A minibinder at the helical face of TusC

An aspartate stands out on one helix of TusC, a protein from Enterobacterales, placing a negative charge beside a largely nonpolar run of leucine, alanine and isoleucine. This surface is the target for a minibinder of 78 residues, edited one position at a time. Each round makes an edit on the current lead and is judged against it. All structures and effects on binding are computed rather than measured, and rest on a model's assessment of the interface.

The target sequence is: MKSIAFIFTNGPYGNTSSSEGLDLLLAISSLSKSNKIGVFFISDGVLLLLSKQQPAKILAKNFTVKFSILSIYDINQIYMCADSAMERGLNSNIEYILDFEFLSAKYLRHYLSKYNVILTF

The starting binder is: PLNYSDEDIKKAIKKLAFLFPDKITDEEIEEAVNLVKATGLDGNFSEMASSFKGDSSFDKFLRKVLRFFSIVYEIENN

Predicted starting complex, target first:
């Protein structure tokens, strides 16, 4: 399978785009090698990886905890836009649900250029 | 044509079934596998997904499966 970058731009609340994107990503992991998959969090998507989510907003859906499954599938190409995180008051001292690398906007575009296909959520 | 083994197709469909809010039976999974294999001969997944207009849990599941493989087919063949 061609290399695929999954870009999450939408946060955990107010729409289903990120939940649908995660489901697609997890199902694609059955068909693709883990080194062919990149996962990028930009804009409001940076909020998806916070380990402390508001309890009342997870009543029927506990979907953001499923992002931790990426490490079980050996998906290690996981990046967060440092500029988007800074704009939202996030830094390296905050507890996140999985390991990733912060990238500046410049390096994020460079890393994205290495993937054949880009899917945005 | 779709270039995945029957086992790989079934694994992906099982993951979709696991993530689906309603229960999908083993028989229904096999029906979905057979539909994907038949549709994969010419790749008309998006058109096939549109043919399932019902509101049953299985109809909703089949549309999700066919849309998933429409994306996979496009990635592999375009």
């Amino acid at each position: 399978m061609k290399s695929i970058a999954f870009i999450f731009t939408n946060g955990p609340y107010g729409n289903t785009s990120s939940s649908e994107g995660l489901d697609l990503l997890l199902a694609i992991s059955s068909l693709s090698k883990s080194n062919k998959i990149g996962v990028f969090f930009i804009s409001d998507g940076v909020l998806l990886l916070l380990s402390k989510q508001q309890p009342a907003k997870i009543l029927a859906k506990n979907f953001t905890v499923k992002f931790s499954i990426l490490s079980i599938y050996d998906i290690n190409q996981i990046y967060m836009c440092a500029d988007s995180a800074m704009e939202r008051g996030l830094n390296s001292n905050i507890e996140y649900i999985l390991d990733f690398e912060f990238l500046s906007a410049k390096y994020l575009r460079h890393y994205l250029s290495k993937y054949n296909v880009i899917l945005t959520f | 044509p779709l270039n995945y083994s029957d086992e790989d197709i079934k694994k992906a469909i099982k993951k979709l079934a696991f993530l689906f809010p309603d229960k999908i039976t083993d028989e229904e999974i096999e029906e979905a596998v057979n539909l994907v294999k038949a549709t994969g001969l010419d790749g008309n997944f998006s058109e096939m997904a549109s043919s399932f207009k019902g509101d049953s849990s299985f109809d909703k599941f089949l549309r999700k499966v066919l849309r998933f493989f429409s994306i996979v087919y496009e990635i592999e063949n375009n």

Given the edit of Lys15 to Val, in the binder's first helix, the variant is expected to far surpass the starting design in binding TusC. The starting design has no reliable placement on the target, whereas the variant docks with Val15 against target Leu26 and Ala27. A compact nonpolar side chain probably suits this patch better than a long charged one. The variant becomes the current lead.

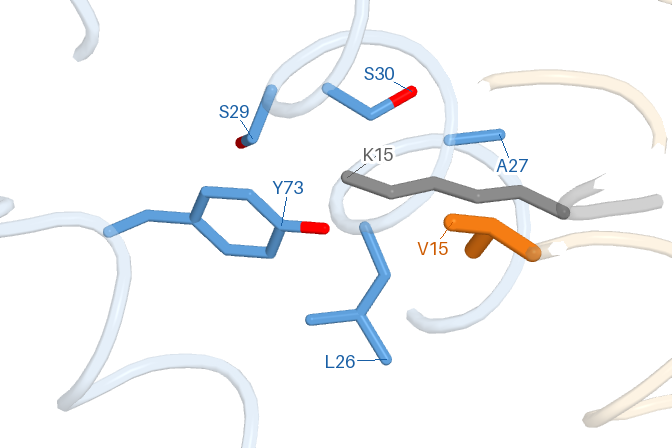
Lys15 to Val is shown with the old side chain in gray, the new in orange, and target Leu26, Ala27, Ser29, Ser30 and Tyr73 in blue. These views use one predicted model apiece and draw its polar contacts as dashes; the discussion ignores those that don't recur across predictions.

Changing Lys64 to His, in the fourth helix, is predicted to leave a much weaker binder. Lysine lies against target Asp23 and forms a salt bridge with it, while histidine only grazes it. Shorter and mostly uncharged, histidine presumably cannot sustain the pairing, and a new backbone hydrogen bond between binder Ala12 and target Ser30 does not compensate.

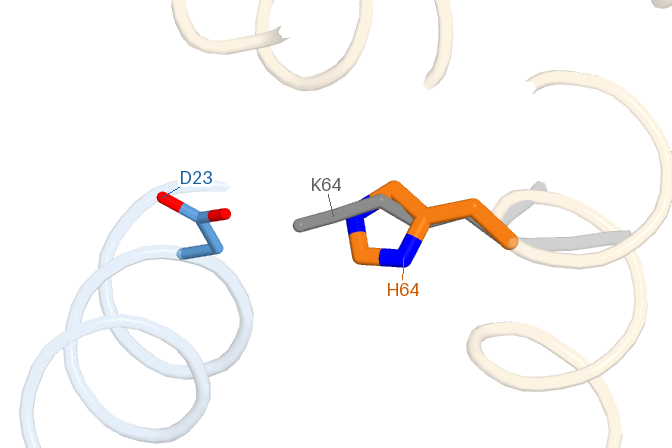
Lys64 to His is shown beside target Asp23.

With Ile75 to Gln, near the end of the fourth helix, predicted engagement with the target fades sharply. Isoleucine rests on the target's strand residues Lys2, Ile4 and Val117, but the glutamine variant cannot be placed with confidence. A polar amide seems a poor substitute for hydrocarbon here.

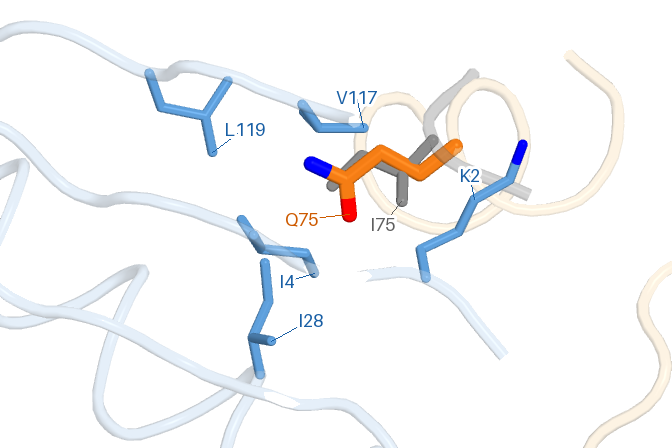
Ile75 to Gln is laid onto the earlier design's pose, with target Lys2, Ile4, Ile28, Val117 and Leu119.

Given Asp8 to Ser, in the first helix, the variant is expected to bind better than the current lead. Aspartate hardly reaches target Leu31, whereas serine settles against it. Binder Phe69 also meets that leucine, and binder Ile75 gains a backbone hydrogen bond to target Lys2. Removing a charge beside a nonpolar residue may allow a closer fit. Ser8 is carried forward with Val15.

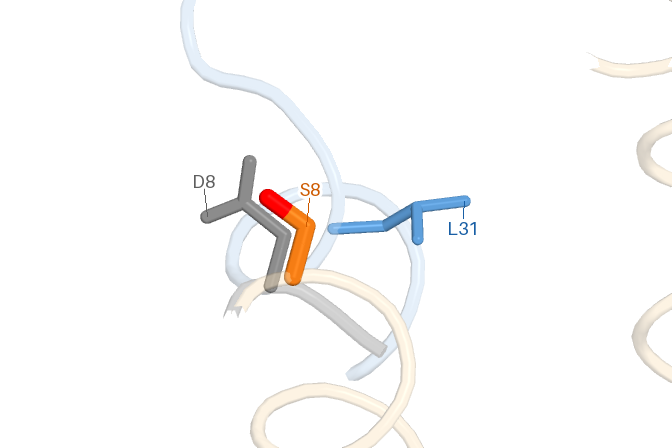
Asp8 to Ser is shown beside target Leu31.

Changing Leu16 to Ala, also in the first helix, is predicted to weaken binding greatly. Leucine covers target Asp23 and Ala27, and trimming it to a methyl group leaves no dependable binding mode. Alanine is probably too short to fill that space.

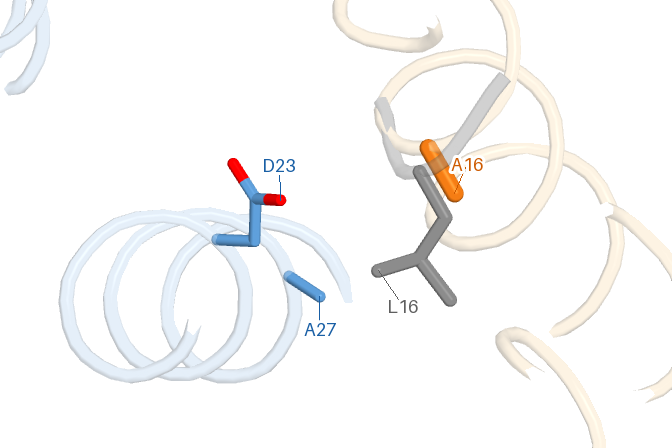
Leu16 to Ala is shown with target Asp23 and Ala27.

With Leu16 to Phe, modelled engagement falls steeply. The ring keeps the contact with target Ala27 but not Asp23. Packing also lapses between binder Leu19 and target Leu26, and between binder Lys64 and target Asp23. Nonpolar character alone appears insufficient, perhaps because the broad ring displaces its neighbours.

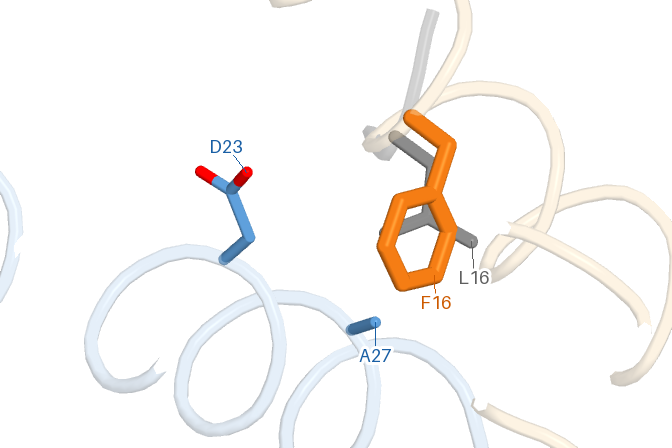
Leu16 to Phe is shown with target Asp23 and Ala27.

Given Lys64 to Glu, the variant is expected to fall far short of the current lead. The edit reverses the charge that pairs with target Asp23, and the binder no longer has a well-defined position. Repulsion between the acids is plausible, and together with the histidine result this suggests a need for positive charge.

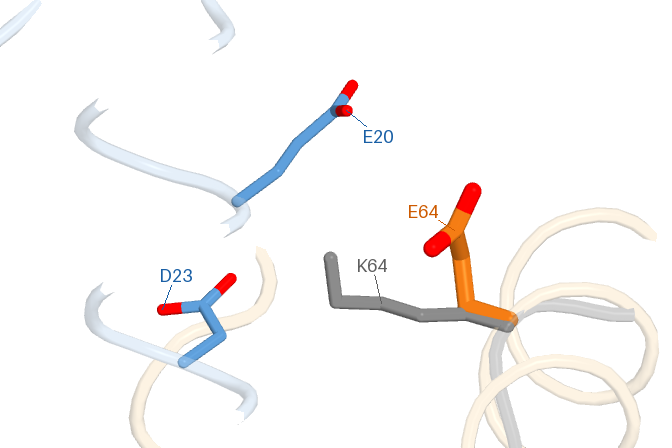
Lys64 to Glu is laid onto the earlier design's pose, with target Glu20 and Asp23.

Changing Phe68 to Leu, in the fourth helix, is predicted to leave a weaker binder. The ring spans target Leu24, Ala27, Ile28 and Leu31, of which leucine retains only Leu24. Binder Val72 picks up target Ile28, but binder Val15 and Lys64 stop packing against target Ala27 and Asp23, respectively. Leucine's particular shape may fit poorly, though this round alone cannot separate shape from size.

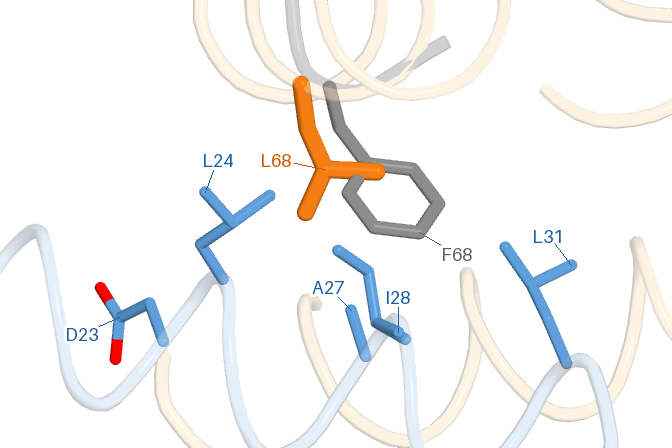
Phe68 to Leu is shown with target Asp23, Leu24, Ala27, Ile28 and Leu31.

With Tyr4 to Leu, in the loop before the first helix, predicted engagement drops markedly. Tyrosine leans on target Leu31, while leucine finds no lasting partner. Binder Ser8 and Phe69 also lose their packing against Leu31, although binder Lys11 gains target Ser30. The tyrosine may help organize the cluster around Leu31.

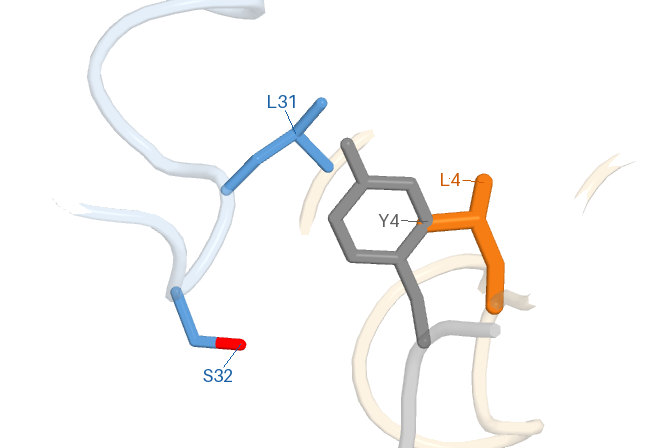
Tyr4 to Leu is shown with target Leu31 and Ser32.

Given Glu76 to Trp, late in the fourth helix, the variant is expected to bind far less well than the current lead. Glutamate only brushes target Lys2, yet with tryptophan no convincing complex emerges. So light a contact explains little, though a loose attraction to the lysine may be lost.

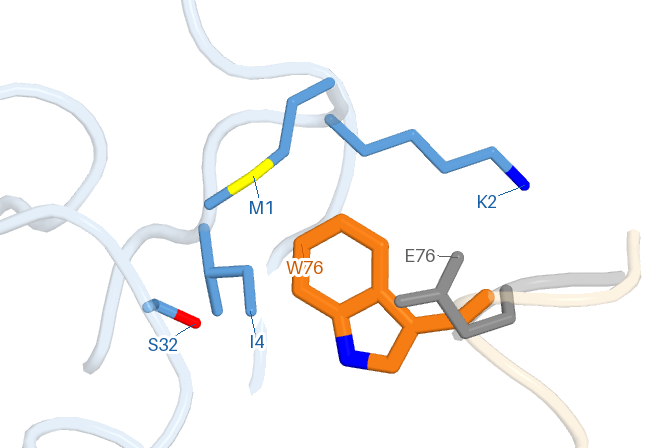
Glu76 to Trp is shown with target Met1, Lys2, Ile4 and Ser32.

Changing Leu16 to Val is predicted to give a far weaker binder. Leucine's contacts with target Asp23 and Ala27 give way to an uncertain placement of the whole chain. Valine is nonpolar but shorter and branched nearer the backbone, so it probably lacks the necessary reach.

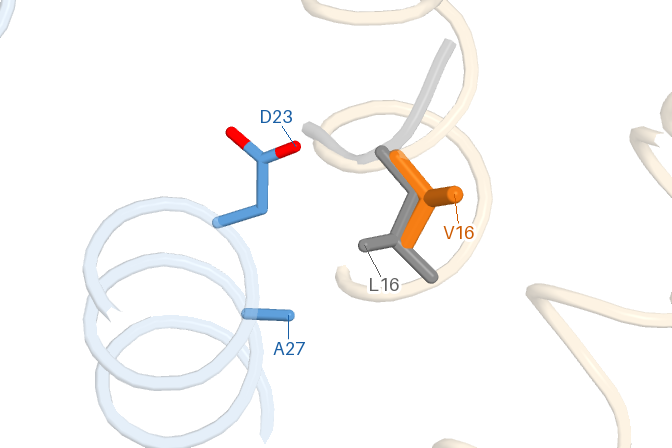
Leu16 to Val is shown with target Asp23 and Ala27.

With Ala12 to Tyr, in the first helix, computed engagement declines severely. Alanine sits against target Leu31, and the tyrosine variant has no settled arrangement on TusC. The two helices probably approach too closely here to admit a ring.

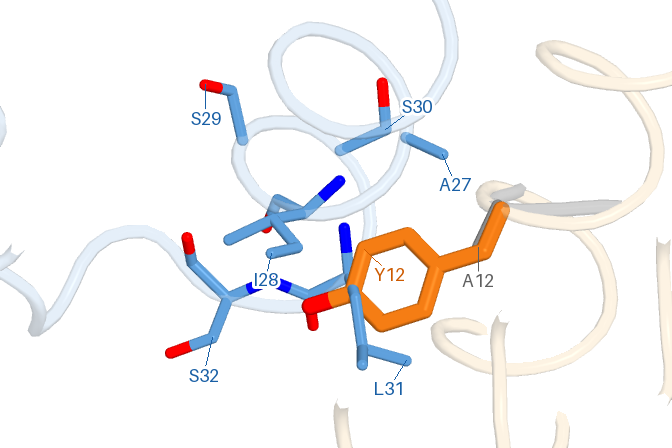
Ala12 to Tyr is laid onto the earlier design's pose, with target Ala27 through Ser32.

Given Leu16 to Lys, the variant is expected to trail the current lead by a wide margin. Lysine could in principle pair with target Asp23, which leucine contacts along with Ala27, but no trustworthy docking results. The cost of burying a charge may outweigh any attraction.

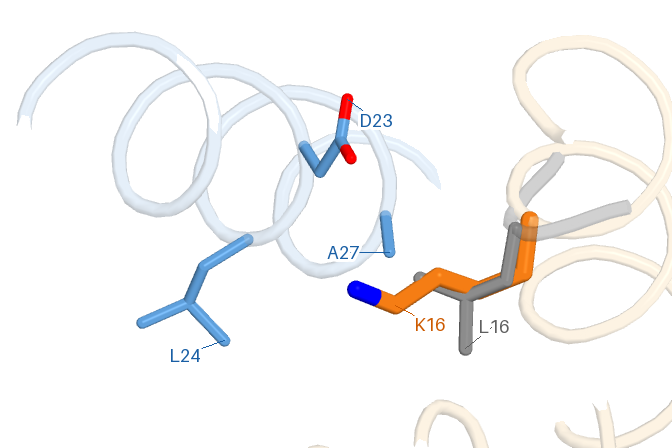
Leu16 to Lys is shown with target Asp23, Leu24 and Ala27.

Changing Glu76 to Ser is predicted to leave binding much weaker. Serine loses glutamate's faint contact with target Lys2, and the backbone hydrogen bond to that lysine passes from binder Ile75 to Asn78. Binder Lys11 meanwhile gains packing with target Ser30. Since large and small neutral replacements both fare badly, the negative charge may help position this end of the helix.

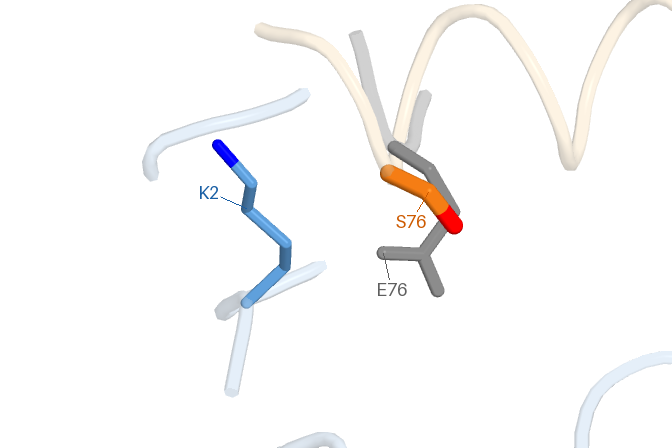
Glu76 to Ser is shown beside target Lys2.

With Ala12 to Leu, predicted engagement fades greatly. Where alanine fits against target Leu31, leucine leaves the binder's position unresolved. As leucine is chemically suited to a nonpolar neighbour, excess bulk is the likelier cause, as with tyrosine.

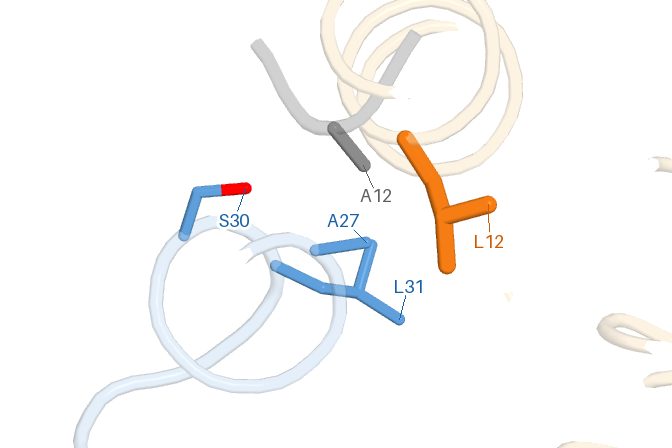
Ala12 to Leu is shown with target Ala27, Ser30 and Leu31.

Given Arg67 to Met, in the fourth helix, the variant is expected to fall short of the current lead. Neither side chain holds a steady contact with TusC, so the effect seems indirect. Binder Ser8, Leu19 and Lys64 lose packing with target Leu31, Lys66 and Asp23, respectively, while binder Lys11 and Glu76 gain it with target Ser30 and Met1.

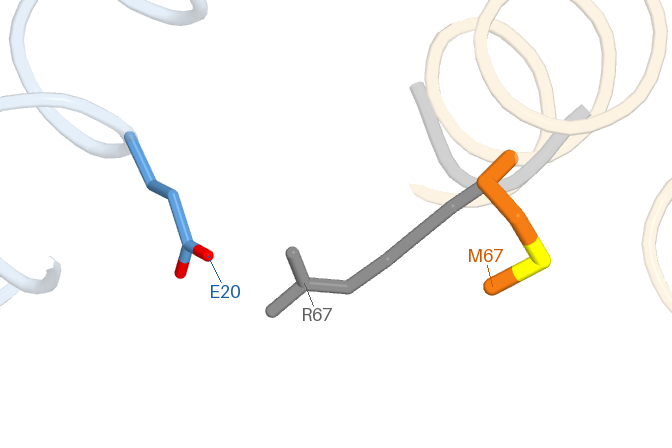
Arg67 to Met is shown with target Glu20.

Changing Lys11 to Val, in the first helix, is predicted to leave a much poorer binder. Both side chains merely skim target Ser30, but binder Ser8 loses its packing against target Leu31. The contacts hardly explain so large an effect, although valine's lower helix propensity might contribute.

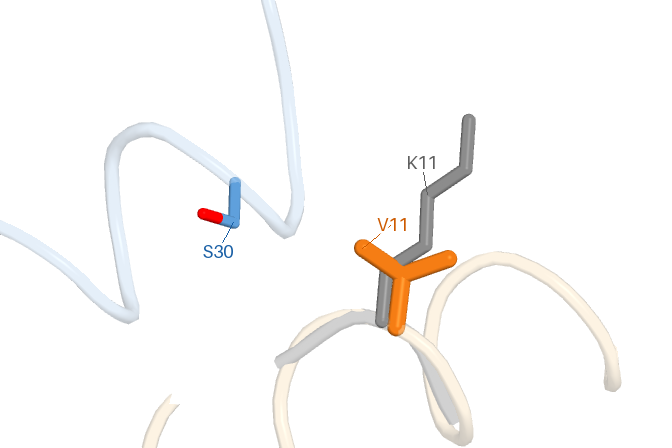
Lys11 to Val is shown beside target Ser30.

With Phe68 to Ile, predicted engagement intensifies. Isoleucine keeps target Leu24 and adds Asp23, giving up the ring's contacts with Ala27, Ile28 and Leu31. Binder Ala12 takes over from Val15 against target Ala27, and binder Lys11 settles on target Ser30, close to the like charge of target Lys33. Binder Leu19 and Lys64 lose packing with target Leu26 and Asp23, respectively. Because leucine is the same size and fares worse, isoleucine's branching may seat the helices better, though the contacts alone do not explain the gain. Ile68 joins Val15 and Ser8 in the current lead.

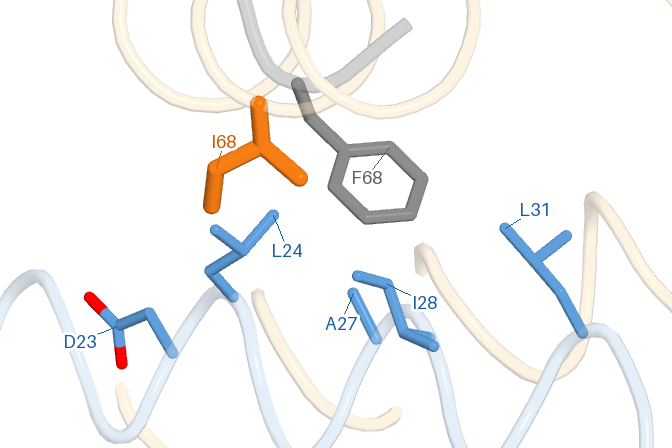
Phe68 to Ile is shown with target Asp23, Leu24, Ala27, Ile28 and Leu31.

Given Phe18 to Tyr, in the first helix, the variant is expected to roughly equal the current lead in binding. Either ring lies against target Ile69, and the added hydroxyl appears to matter little. Phe18 is retained.

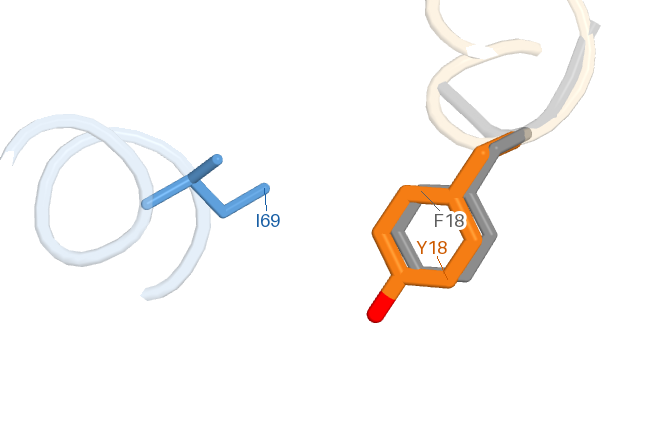
Phe18 to Tyr is shown beside target Ile69.

The best design overall combines Lys15 to Val, Asp8 to Ser and Phe68 to Ile. It has a confidently modelled interface and is predicted to bind far better than the starting design.

Its sequence is: PLNYSDESIKKAIKVLAFLFPDKITDEEIEEAVNLVKATGLDGNFSEMASSFKGDSSFDKFLRKVLRIFSIVYEIENN

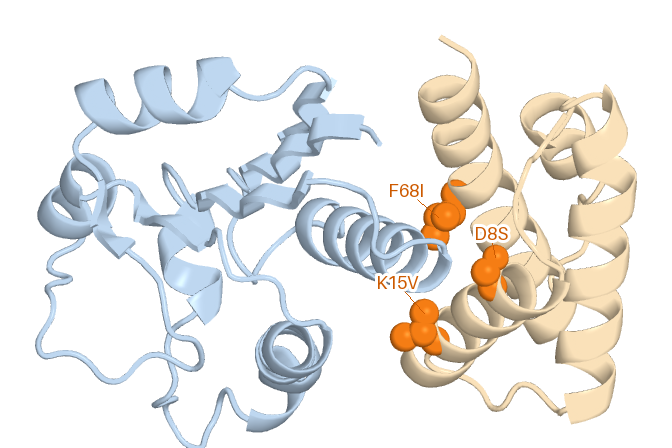
The final complex is shown with the target in pale blue, the binder in pale orange and the side chains that differ from the start as orange spheres.

The predictions favor a binder that lays two helices, with closely fitted and mostly nonpolar side chains, along the target helix from Asp23 to Leu31. On the binder's first helix, they favor a small uncharged serine at position 8 against target Leu31, alanine at 12 against target Ala27 and Leu31, valine at 15 against target Leu26, and leucine at 16 against target Asp23 and Ala27. Tyr4 in the preceding loop helps cover target Leu31, and either phenylalanine or tyrosine serves at position 18 beside target Ile69.

On the fourth helix, they favor a positive Lys64 for the salt bridge to target Asp23, isoleucine over phenylalanine or leucine at 68, and a nonpolar Ile75 against target Val117, with its backbone hydrogen bond to target Lys2. Binder Phe69, Ile71 and Val72 complete this face but are untested. Lys11, Arg67 and Glu76 appear worth keeping despite their limited direct contact. The predictions argue against lysine at 15 or aspartate at 8, added bulk at 12, a shorter, larger or charged residue at 16, a polar one at 75, and loss of the positive charge facing the target's aspartate.